# A minibinder on the surface of inorganic pyrophosphatase

The binder covers a patch of bacterial inorganic pyrophosphatase where a helix runs beside a loop. The helix presents lysines at one end and aromatic side chains farther along, while the loop offers exposed backbone for hydrogen bonding. Every structure and binding change described here comes from a prediction model and its interface score, not from experiment.

Target sequence: MPDQTVTAGKDAPEVVNVIIEIQKGGGRNKYETDKTTGLRILDRVNATTLGYPTDYGYVPQTLCEDGDPLDALLVIDEPIAHGTLVPARPIGVLYMIDDGEGDEKLICVPKDDISKDHIKTVDDLEPHFKKKVEYFYAHVKDWKNNWQGVKVEFKGWGGPDEAKKIIQESIKRVGE

Starting binder, 66 residues: GEEEMKKRVKELEKLIYAFAFEDPESEEAKELIKKLGVEGITTQDEAFDFVFDILDENPEYEKYRQ

Modelled complex:
Amino acid sequence: MPDQTVTAGKDAPEVVNVIIEIQKGGGRNKYETDKTTGLRILDRVNATTLGYPTDYGYVPQTLCEDGDPLDALLVIDEPIAHGTLVPARPIGVLYMIDDGEGDEKLICVPKDDISKDHIKTVDDLEPHFKKKVEYFYAHVKDWKNNWQGVKVEFKGWGGPDEAKKIIQESIKRVGE
Amino acid sequence: GEEEMKKRVKELEKLIYAFAFEDPESEEAKELIKKLGVEGITTQDEAFDFVFDILDENPEYEKYRQ
């Protein structure tokens, strides 16, 4: 059963809860959490084995303009099991347009991974991080023998303050 | 010239493609890996690092990416 008592986090937006849906590296499957049943569901099977660049999940009890919870990329060294609640510190946000709709991806590190305490913004990550993420989203839906990229428009990267604003807006929207 | 840069960029993108769609153990992928001198690369992340290191050092290549 979904645990609807799990909030975005008592210290949001400085620390948010991220529920892991997809592990870094993973295969072709895109998993989601059914909000009604709490079951892990298979949303689609991608044609490519292009791996997720980070763990991927959502912030519970948030709502974006597209009607879904706020998505999060969690930068980790070892993939974290599906369904794990990870308290995370936002370090940035990716703005993009996917299939003509705005799509924000929160970028976080685990709050309790002291090896990442020095990481304050996305620019503190390894040099190719942004390019790897953009390449992933541009090509993850491509078909074999049609490696052209989908219509994804990258609008830029925001810092931790912009990320926190997005978090606050998405929490507020749940109550509207 | 420009044709050599286009060819180089295409080869770099084919390396990523091999790890994303193809079998990197195929004869075509092995030939490309040997040509590029990257026989030690075994993962997608390593292929990305190699390609993006080159693109970072050669910003003029960006206009030839697909």

The binder's first helix puts Ala20 against the target's Thr49 and Leu50, and Phe21 against the target's Trp143 and Trp147. Its third helix turns Phe48, Phe52 and several aspartates toward the target's His128, Lys131 and Lys132. Mutations are always in the binder, and each trial is built on and compared with the best design so far.

## The lysine patch and the Thr49 loop

Trial 1 changes phenylalanine 19 to leucine, aspartate 49 to threonine and phenylalanine 52 to leucine. It underperforms in silico, and no reliable pose emerges. The binder's Asp49 had formed a salt bridge with the target's Lys132, while Phe52 lay across the target's His128, Lys131, Lys132 and Tyr135. Losing that charge and broad ring may matter, although Phe19, whose backbone bonded to the target's Thr49, changes too.

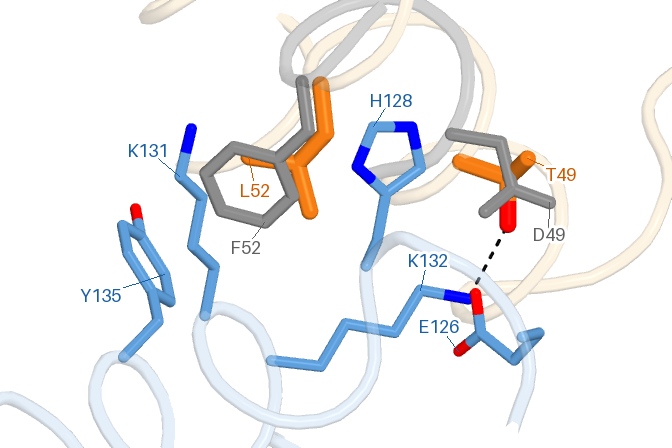
Mutations to Leu52 and Thr49 near the target's His128, Lys132 and Tyr135, with old side chains gray, new ones orange and target residues blue. Dashes in these pictures mark polar contacts in a single prediction; the description keeps to bonds found in a majority of the models.

Trial 2 changes alanine 18 to methionine, alanine 20 to valine and glutamate 22 to aspartate. Predicted affinity is essentially unchanged. Asp22 gains a salt bridge with the target's Lys144, but Val20 loses alanine's contact with the target's Trp147 and its backbone-to-backbone bond with the target's Thr49. Position 18 has no steady contact either way. Gains and losses may cancel, and the starting design stays.

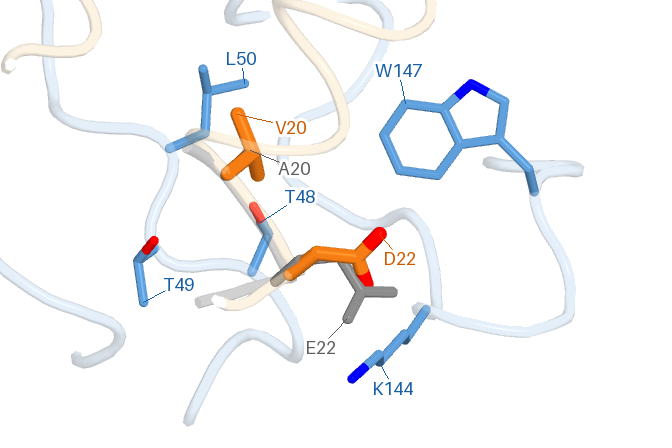
Mutations to Val20 and Asp22 beside the target's Thr49, Leu50 and Lys144.

Trial 3 changes only alanine 20 to leucine. This is superior by the score and becomes the best design so far. The binder shifts: Leu20 leaves the target's Leu50 and Trp147 for Gly51 and Tyr135, and its backbone pairs with that of Gly51. The binder's Phe21 now reaches the target's Phe136, and Tyr17 hydrogen-bonds to the target's Asp142. The larger hydrophobic side chain seems to favor a new seating between the target's loop and helix.

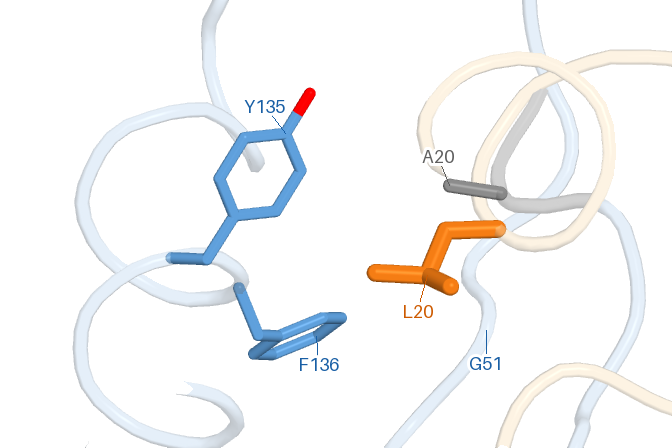
The mutation to Leu20 with the target's Gly51, Tyr135 and Phe136, showing the old binder laid onto the new pose.

## The aromatic face around Tyr135

Trial 4 changes glutamate 13 to glutamine, tyrosine 17 to glutamine and aspartate 49 to glutamate. Predicted affinity falls sharply, and the binder's placement becomes uncertain. Glu13 only grazed the target's Tyr135, but Tyr17 rested on the target's His139 and Asp142, which glutamine may cover poorly without a ring. Glutamate at binder position 49 keeps its charge but could reach closer to the target's like-charged Glu126.

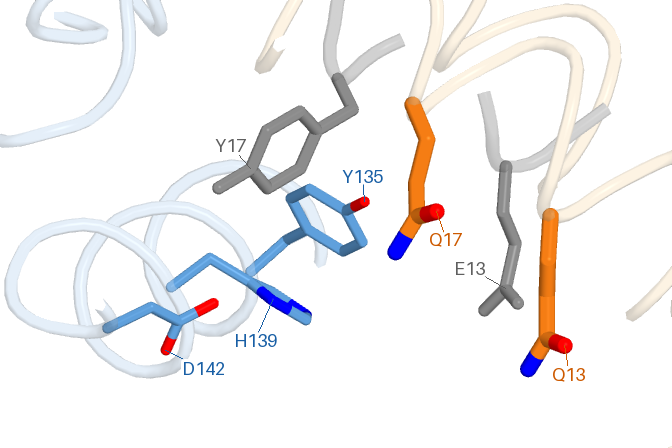
Mutations to Gln17 and Gln13 near the target's Tyr135, His139 and Asp142.

Trial 5 changes phenylalanine 21 to alanine, glutamine 44 to arginine and phenylalanine 52 to leucine. The variant is far inferior by the score, with no dependable pose. Phe21 had nestled among the target's Leu50, Phe136, His139 and Val140, a space alanine is too small to fill. Gln44 had bonded to the target's loop backbone, and Phe52 had covered the target's His128 and Lys131, so any of these changes could contribute.

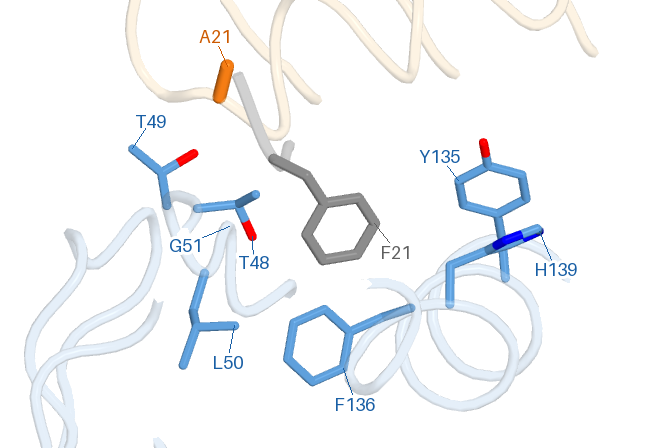
The mutation to Ala21, laid onto the earlier pose near the target's Leu50, Phe136 and His139.

Trial 6 changes leucine 20 to valine, glutamate 22 to aspartate and isoleucine 33 to arginine. It strongly outperforms in silico, and all three mutations are carried forward. Val20 keeps the backbone bond with the target's Gly51 and adds packing on Phe136, while Asp22 pairs backbone to backbone with the target's Thr49. Phe21 gains the target's Tyr135 and Trp143, although Tyr17 leaves the target's His139 and Asp142. The compact valine may let the helix settle more closely.

Yet Val20 and Asp22 brought no gain in trial 2. The two variants differ only at positions 18 and 33, and neither Met18 nor Arg33 steadily touches the target, so their contacts do not explain the difference.

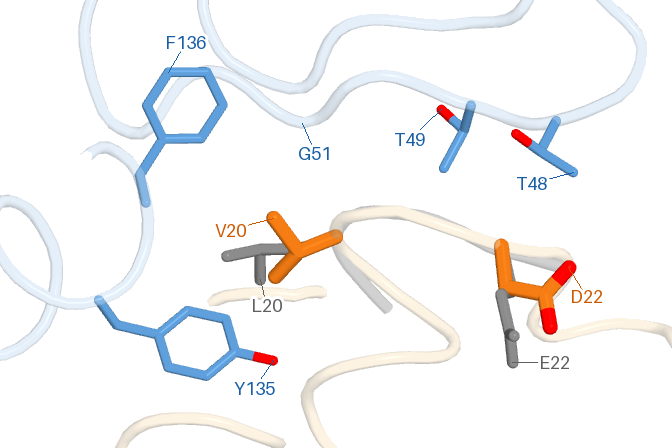
Mutations to Val20 and Asp22 against the target's Thr49, Gly51, Tyr135 and Phe136.

Trial 7 changes glutamate 13 to tyrosine, threonine 43 to aspartate and phenylalanine 48 to alanine. Predicted affinity rises, making this the best design so far. Tyr13 packs on the target's Tyr135, which glutamate only brushed. The binder's Ala48 gives up that same tyrosine but still touches the target's Lys132, and Arg65 now lies against the target's Lys131. Position 43 has no steady contact before or after. One ring may be taking over from another at Tyr135, though no mutation can be credited alone.

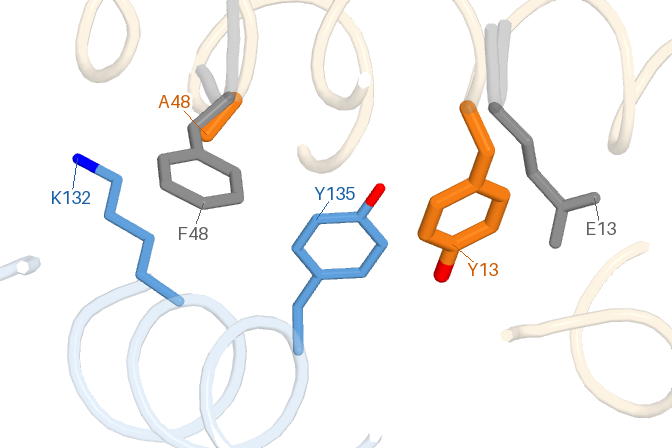
Mutations to Ala48 and Tyr13 beside the target's Lys132 and Tyr135.

## The loop backbone and the neighboring pocket

Trial 8 changes aspartate 22 to asparagine and nothing else. It underperforms heavily in silico. Residue 22 loses its backbone bond with the target's Thr49 and merely skims the target's Lys144. Val20 slips from the target's Gly51 and Tyr135 back to Leu50 and Trp147, much as in the starting pose. The side chains are nearly the same shape, so the negative charge probably helps hold the newer seating, though the contacts do not show how.

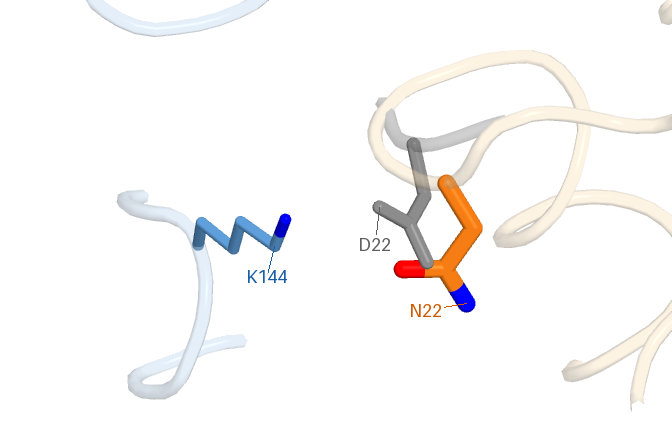
The mutation to Asn22 near the target's Lys144, with the old binder laid onto the new pose.

Trial 9 changes tyrosine 17 to asparagine, phenylalanine 21 to leucine and alanine 48 to glutamate. The result is a steep fall in predicted affinity. Phe21 had filled a pocket lined by the target's Leu50, Tyr135, Phe136, His139, Val140 and Trp143, whereas Leu21 touches only the target's Thr48 and Trp147. Asn17 scarcely reaches Trp147, on which tyrosine had rested, and Val20 again leaves the target's Gly51. The binder's Glu48 still meets the target's Lys132, so lost aromatic packing is the likelier cause.

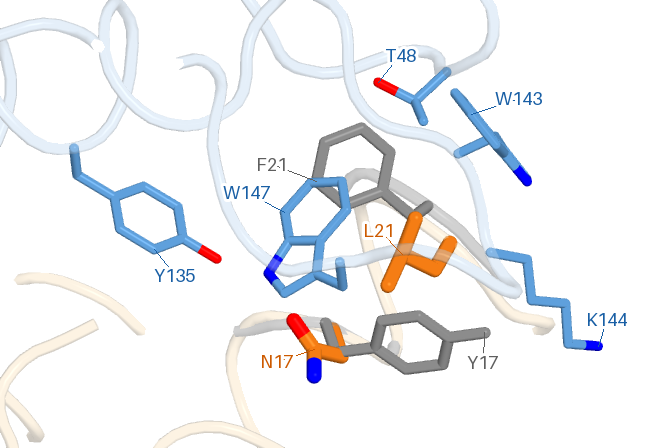
Mutations to Leu21 and Asn17 near the target's Thr48, Trp143 and Trp147, with the old binder laid onto the new pose.

Trial 10 changes just glutamine 44 to valine. By the score, it is much inferior. Gln44 had packed on the target's Gly51 and hydrogen-bonded to its backbone, while valine makes no lasting contact. The binder's Arg65 also leaves the target's Lys131. Exposed backbone suits a long polar side chain, and the short, nonpolar valine probably fails to replace that link.

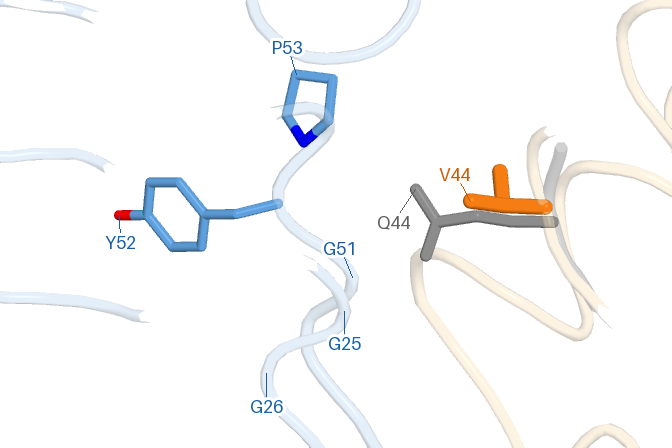
The mutation to Val44 near the target's Gly51, Tyr52 and Pro53.

## Along the target helix, from Lys131 to Trp143

Trial 11 changes isoleucine 16 to glutamate, aspartate 56 to phenylalanine and glutamine 66 to phenylalanine. Predicted affinity drops steeply, and the model cannot place the binder with confidence. Ile16 had packed on the target's Tyr135, and Asp56 had paired with the target's Lys131. Putting charge on a hydrophobic contact while removing it from a salt bridge plausibly harms both. Gln66 had only a glancing contact with the target's Tyr135 and His139.

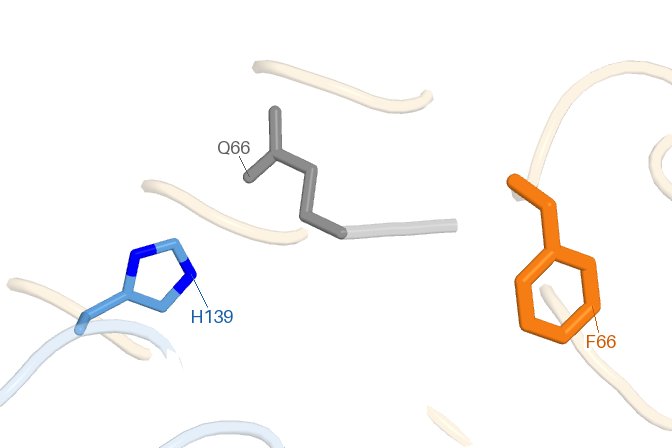
The mutation to Phe66, laid onto the earlier pose near the target's His139.

Trial 12 changes tyrosine 17 to leucine, aspartate 49 to asparagine and phenylalanine 52 to aspartate. This variant greatly underperforms in silico and yields no trustworthy pose. Tyr17's ring is gone from beside the target's Trp147, and asparagine cannot keep the salt bridge to the target's Lys132. Aspartate at binder position 52 might seem suited to the target's lysines, but their long hydrocarbon stems may be better served by a ring.

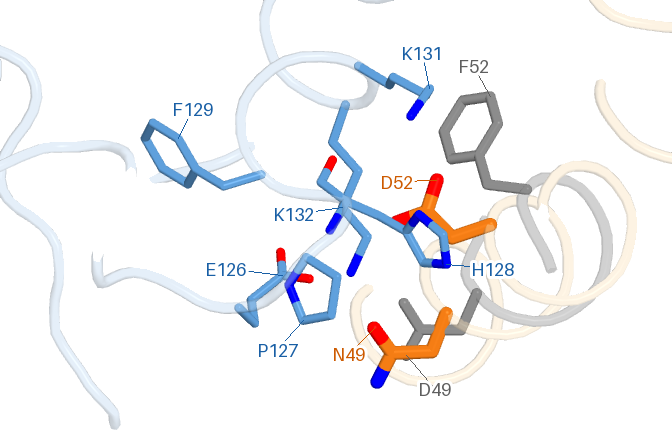
Mutations to Asp52 and Asn49, laid onto the earlier pose near the target's His128, Lys131 and Lys132.

Trial 13 changes tyrosine 17 to leucine, alanine 18 to threonine and phenylalanine 21 to tyrosine. It is inferior by a wide margin in the score. Leu17 still packs on the target's Trp147, and position 18 loses only a faint contact with the target's Thr49. Tyr21, however, leaves the pocket around the target's Phe136 and Val140 and bonds to the backbone of the target's Asp142 and Lys144. Val20 again loses the target's Gly51. The added hydroxyl may be poorly tolerated in that largely hydrophobic pocket.

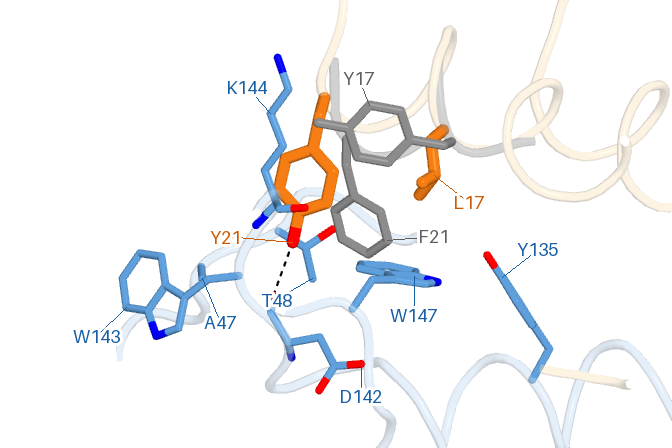
Mutations to Tyr21 and Leu17 near the target's Asp142, Lys144 and Trp147, with the old binder laid onto the new pose.

Trial 14 changes tyrosine 17 to methionine, aspartate 49 to serine and phenylalanine 52 to methionine. Predicted affinity falls a long way, with no clear binding arrangement. Flexible methionines replace the rings that rested on the target's Trp147 and His128, and may pack less firmly. Serine removes the charge clash with the target's Glu126 but also the salt bridge with Lys132.

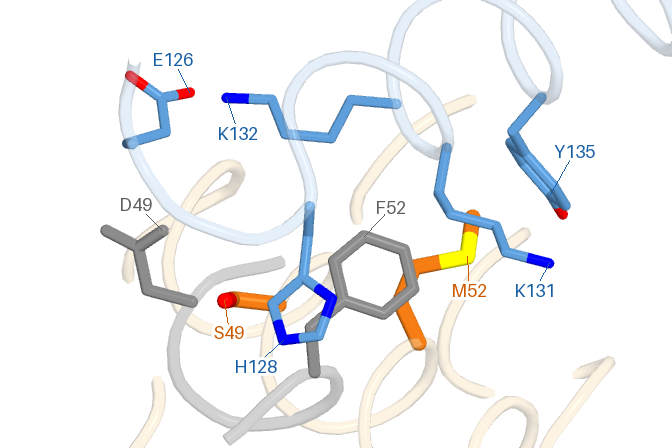
Mutations to Met52 and Ser49 near the target's Glu126, His128 and Lys132.

Trial 15 changes aspartate 49 to glutamate, aspartate 56 to glycine and arginine 65 to glycine. In silico it underperforms severely, and the pose is unresolved. The glycines remove Asp56's salt bridge and Arg65's packing, both with the target's Lys131, and Gly56 may also loosen the binder's helix. As in trial 4, other mutations obscure the effect of the longer acid beside the target's Glu126.

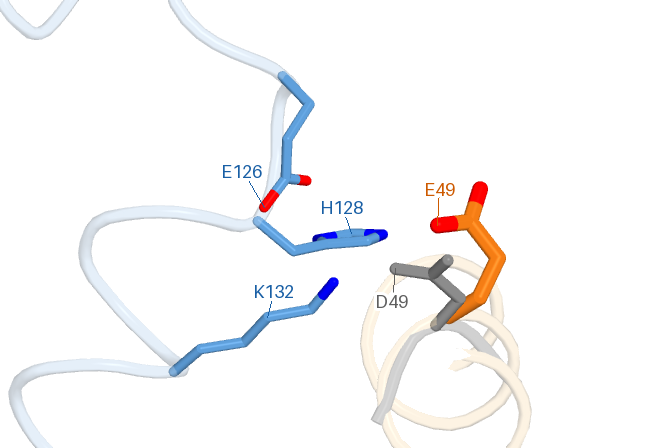
The mutation to Glu49, laid onto the earlier pose near the target's Glu126, His128 and Lys132.

Trial 16 changes aspartate 22 to serine, phenylalanine 52 to leucine and aspartate 56 to asparagine. The variant is far inferior by the score and has no convincing pose. Position 22, whose backbone paired with the target's Thr49, loses its charge, as in trial 8. The target's Lys131 also loses both its acidic partner and the ring that covered it, which may compound the effect.

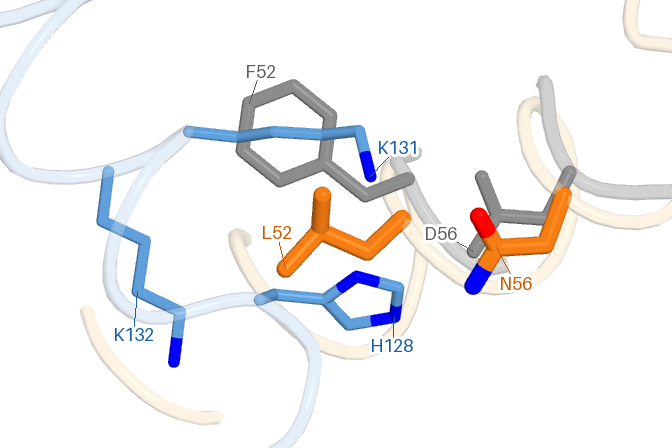
Mutations to Leu52 and Asn56, laid onto the earlier pose near the target's His128, Lys131 and Lys132.

Trial 17 changes phenylalanine 21 to leucine, aspartate 22 to asparagine and arginine 65 to phenylalanine. Predicted affinity falls sharply, leaving the binder's position in doubt. Asn22 alone cost the backbone bond to the target's Thr49 in trial 8, and Leu21 sat outside the pocket in trial 9. Those changes may suffice, so little can be inferred about replacing Arg65 beside the target's Lys131.

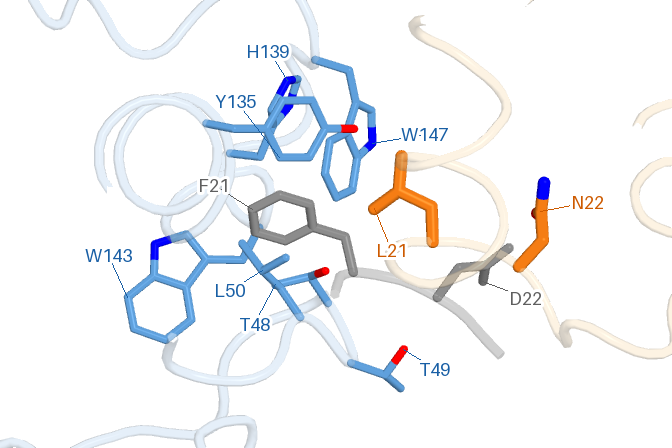
Mutations to Leu21 and Asn22 near the target's Thr49, Tyr135 and Trp143.

## What this surface favors

The best design overall comes from trial 7. It carries Tyr13, Val20, Asp22, Arg33, Asp43 and Ala48, is far superior to the start by the score, and has a confidently predicted interface.

Final binder: GEEEMKKRVKELYKLIYAFVFDDPESEEAKELRKKLGVEGITDQDEAADFVFDILDENPEYEKYRQ

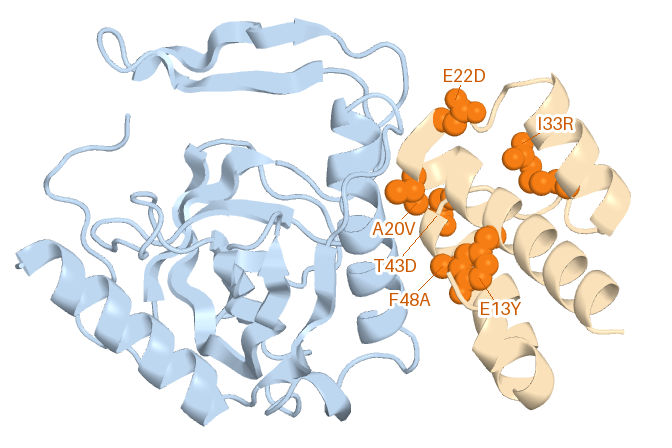
The final complex, with the target pale blue, the binder pale orange and side chains that differ from the start as orange spheres.

The predictions favor phenylalanine at binder position 21, seated among the target's Leu50, Phe136, Val140 and Trp143. Beside it they favor a hydrophobic residue larger than alanine at 20, an acidic residue at 22 and the long, polar Gln44, which together hold the target's loop at Thr49 and Gly51. Single mutations support the choices at 20, 22 and 44.

The remaining preferences rest on combined mutations and are less certain. The binder's Tyr13 and Ile16 cover the target's Tyr135, and Tyr17 covers Trp147, while alanine suffices at binder position 48. The binder's Phe52 lies over the target's His128 and lysines, with Asp49 and Asp56 pairing with the target's Lys132 and Lys131. The binder's Asp45 and Asp53 add polar contacts but were never varied.

The predictions argue against shrinking the ring at binder position 21 or adding a hydroxyl to it, neutralizing 22, and putting a short nonpolar residue at 44. More tentatively, they discourage replacing the rings at 17 and 52 or the aspartates that face the target's lysines.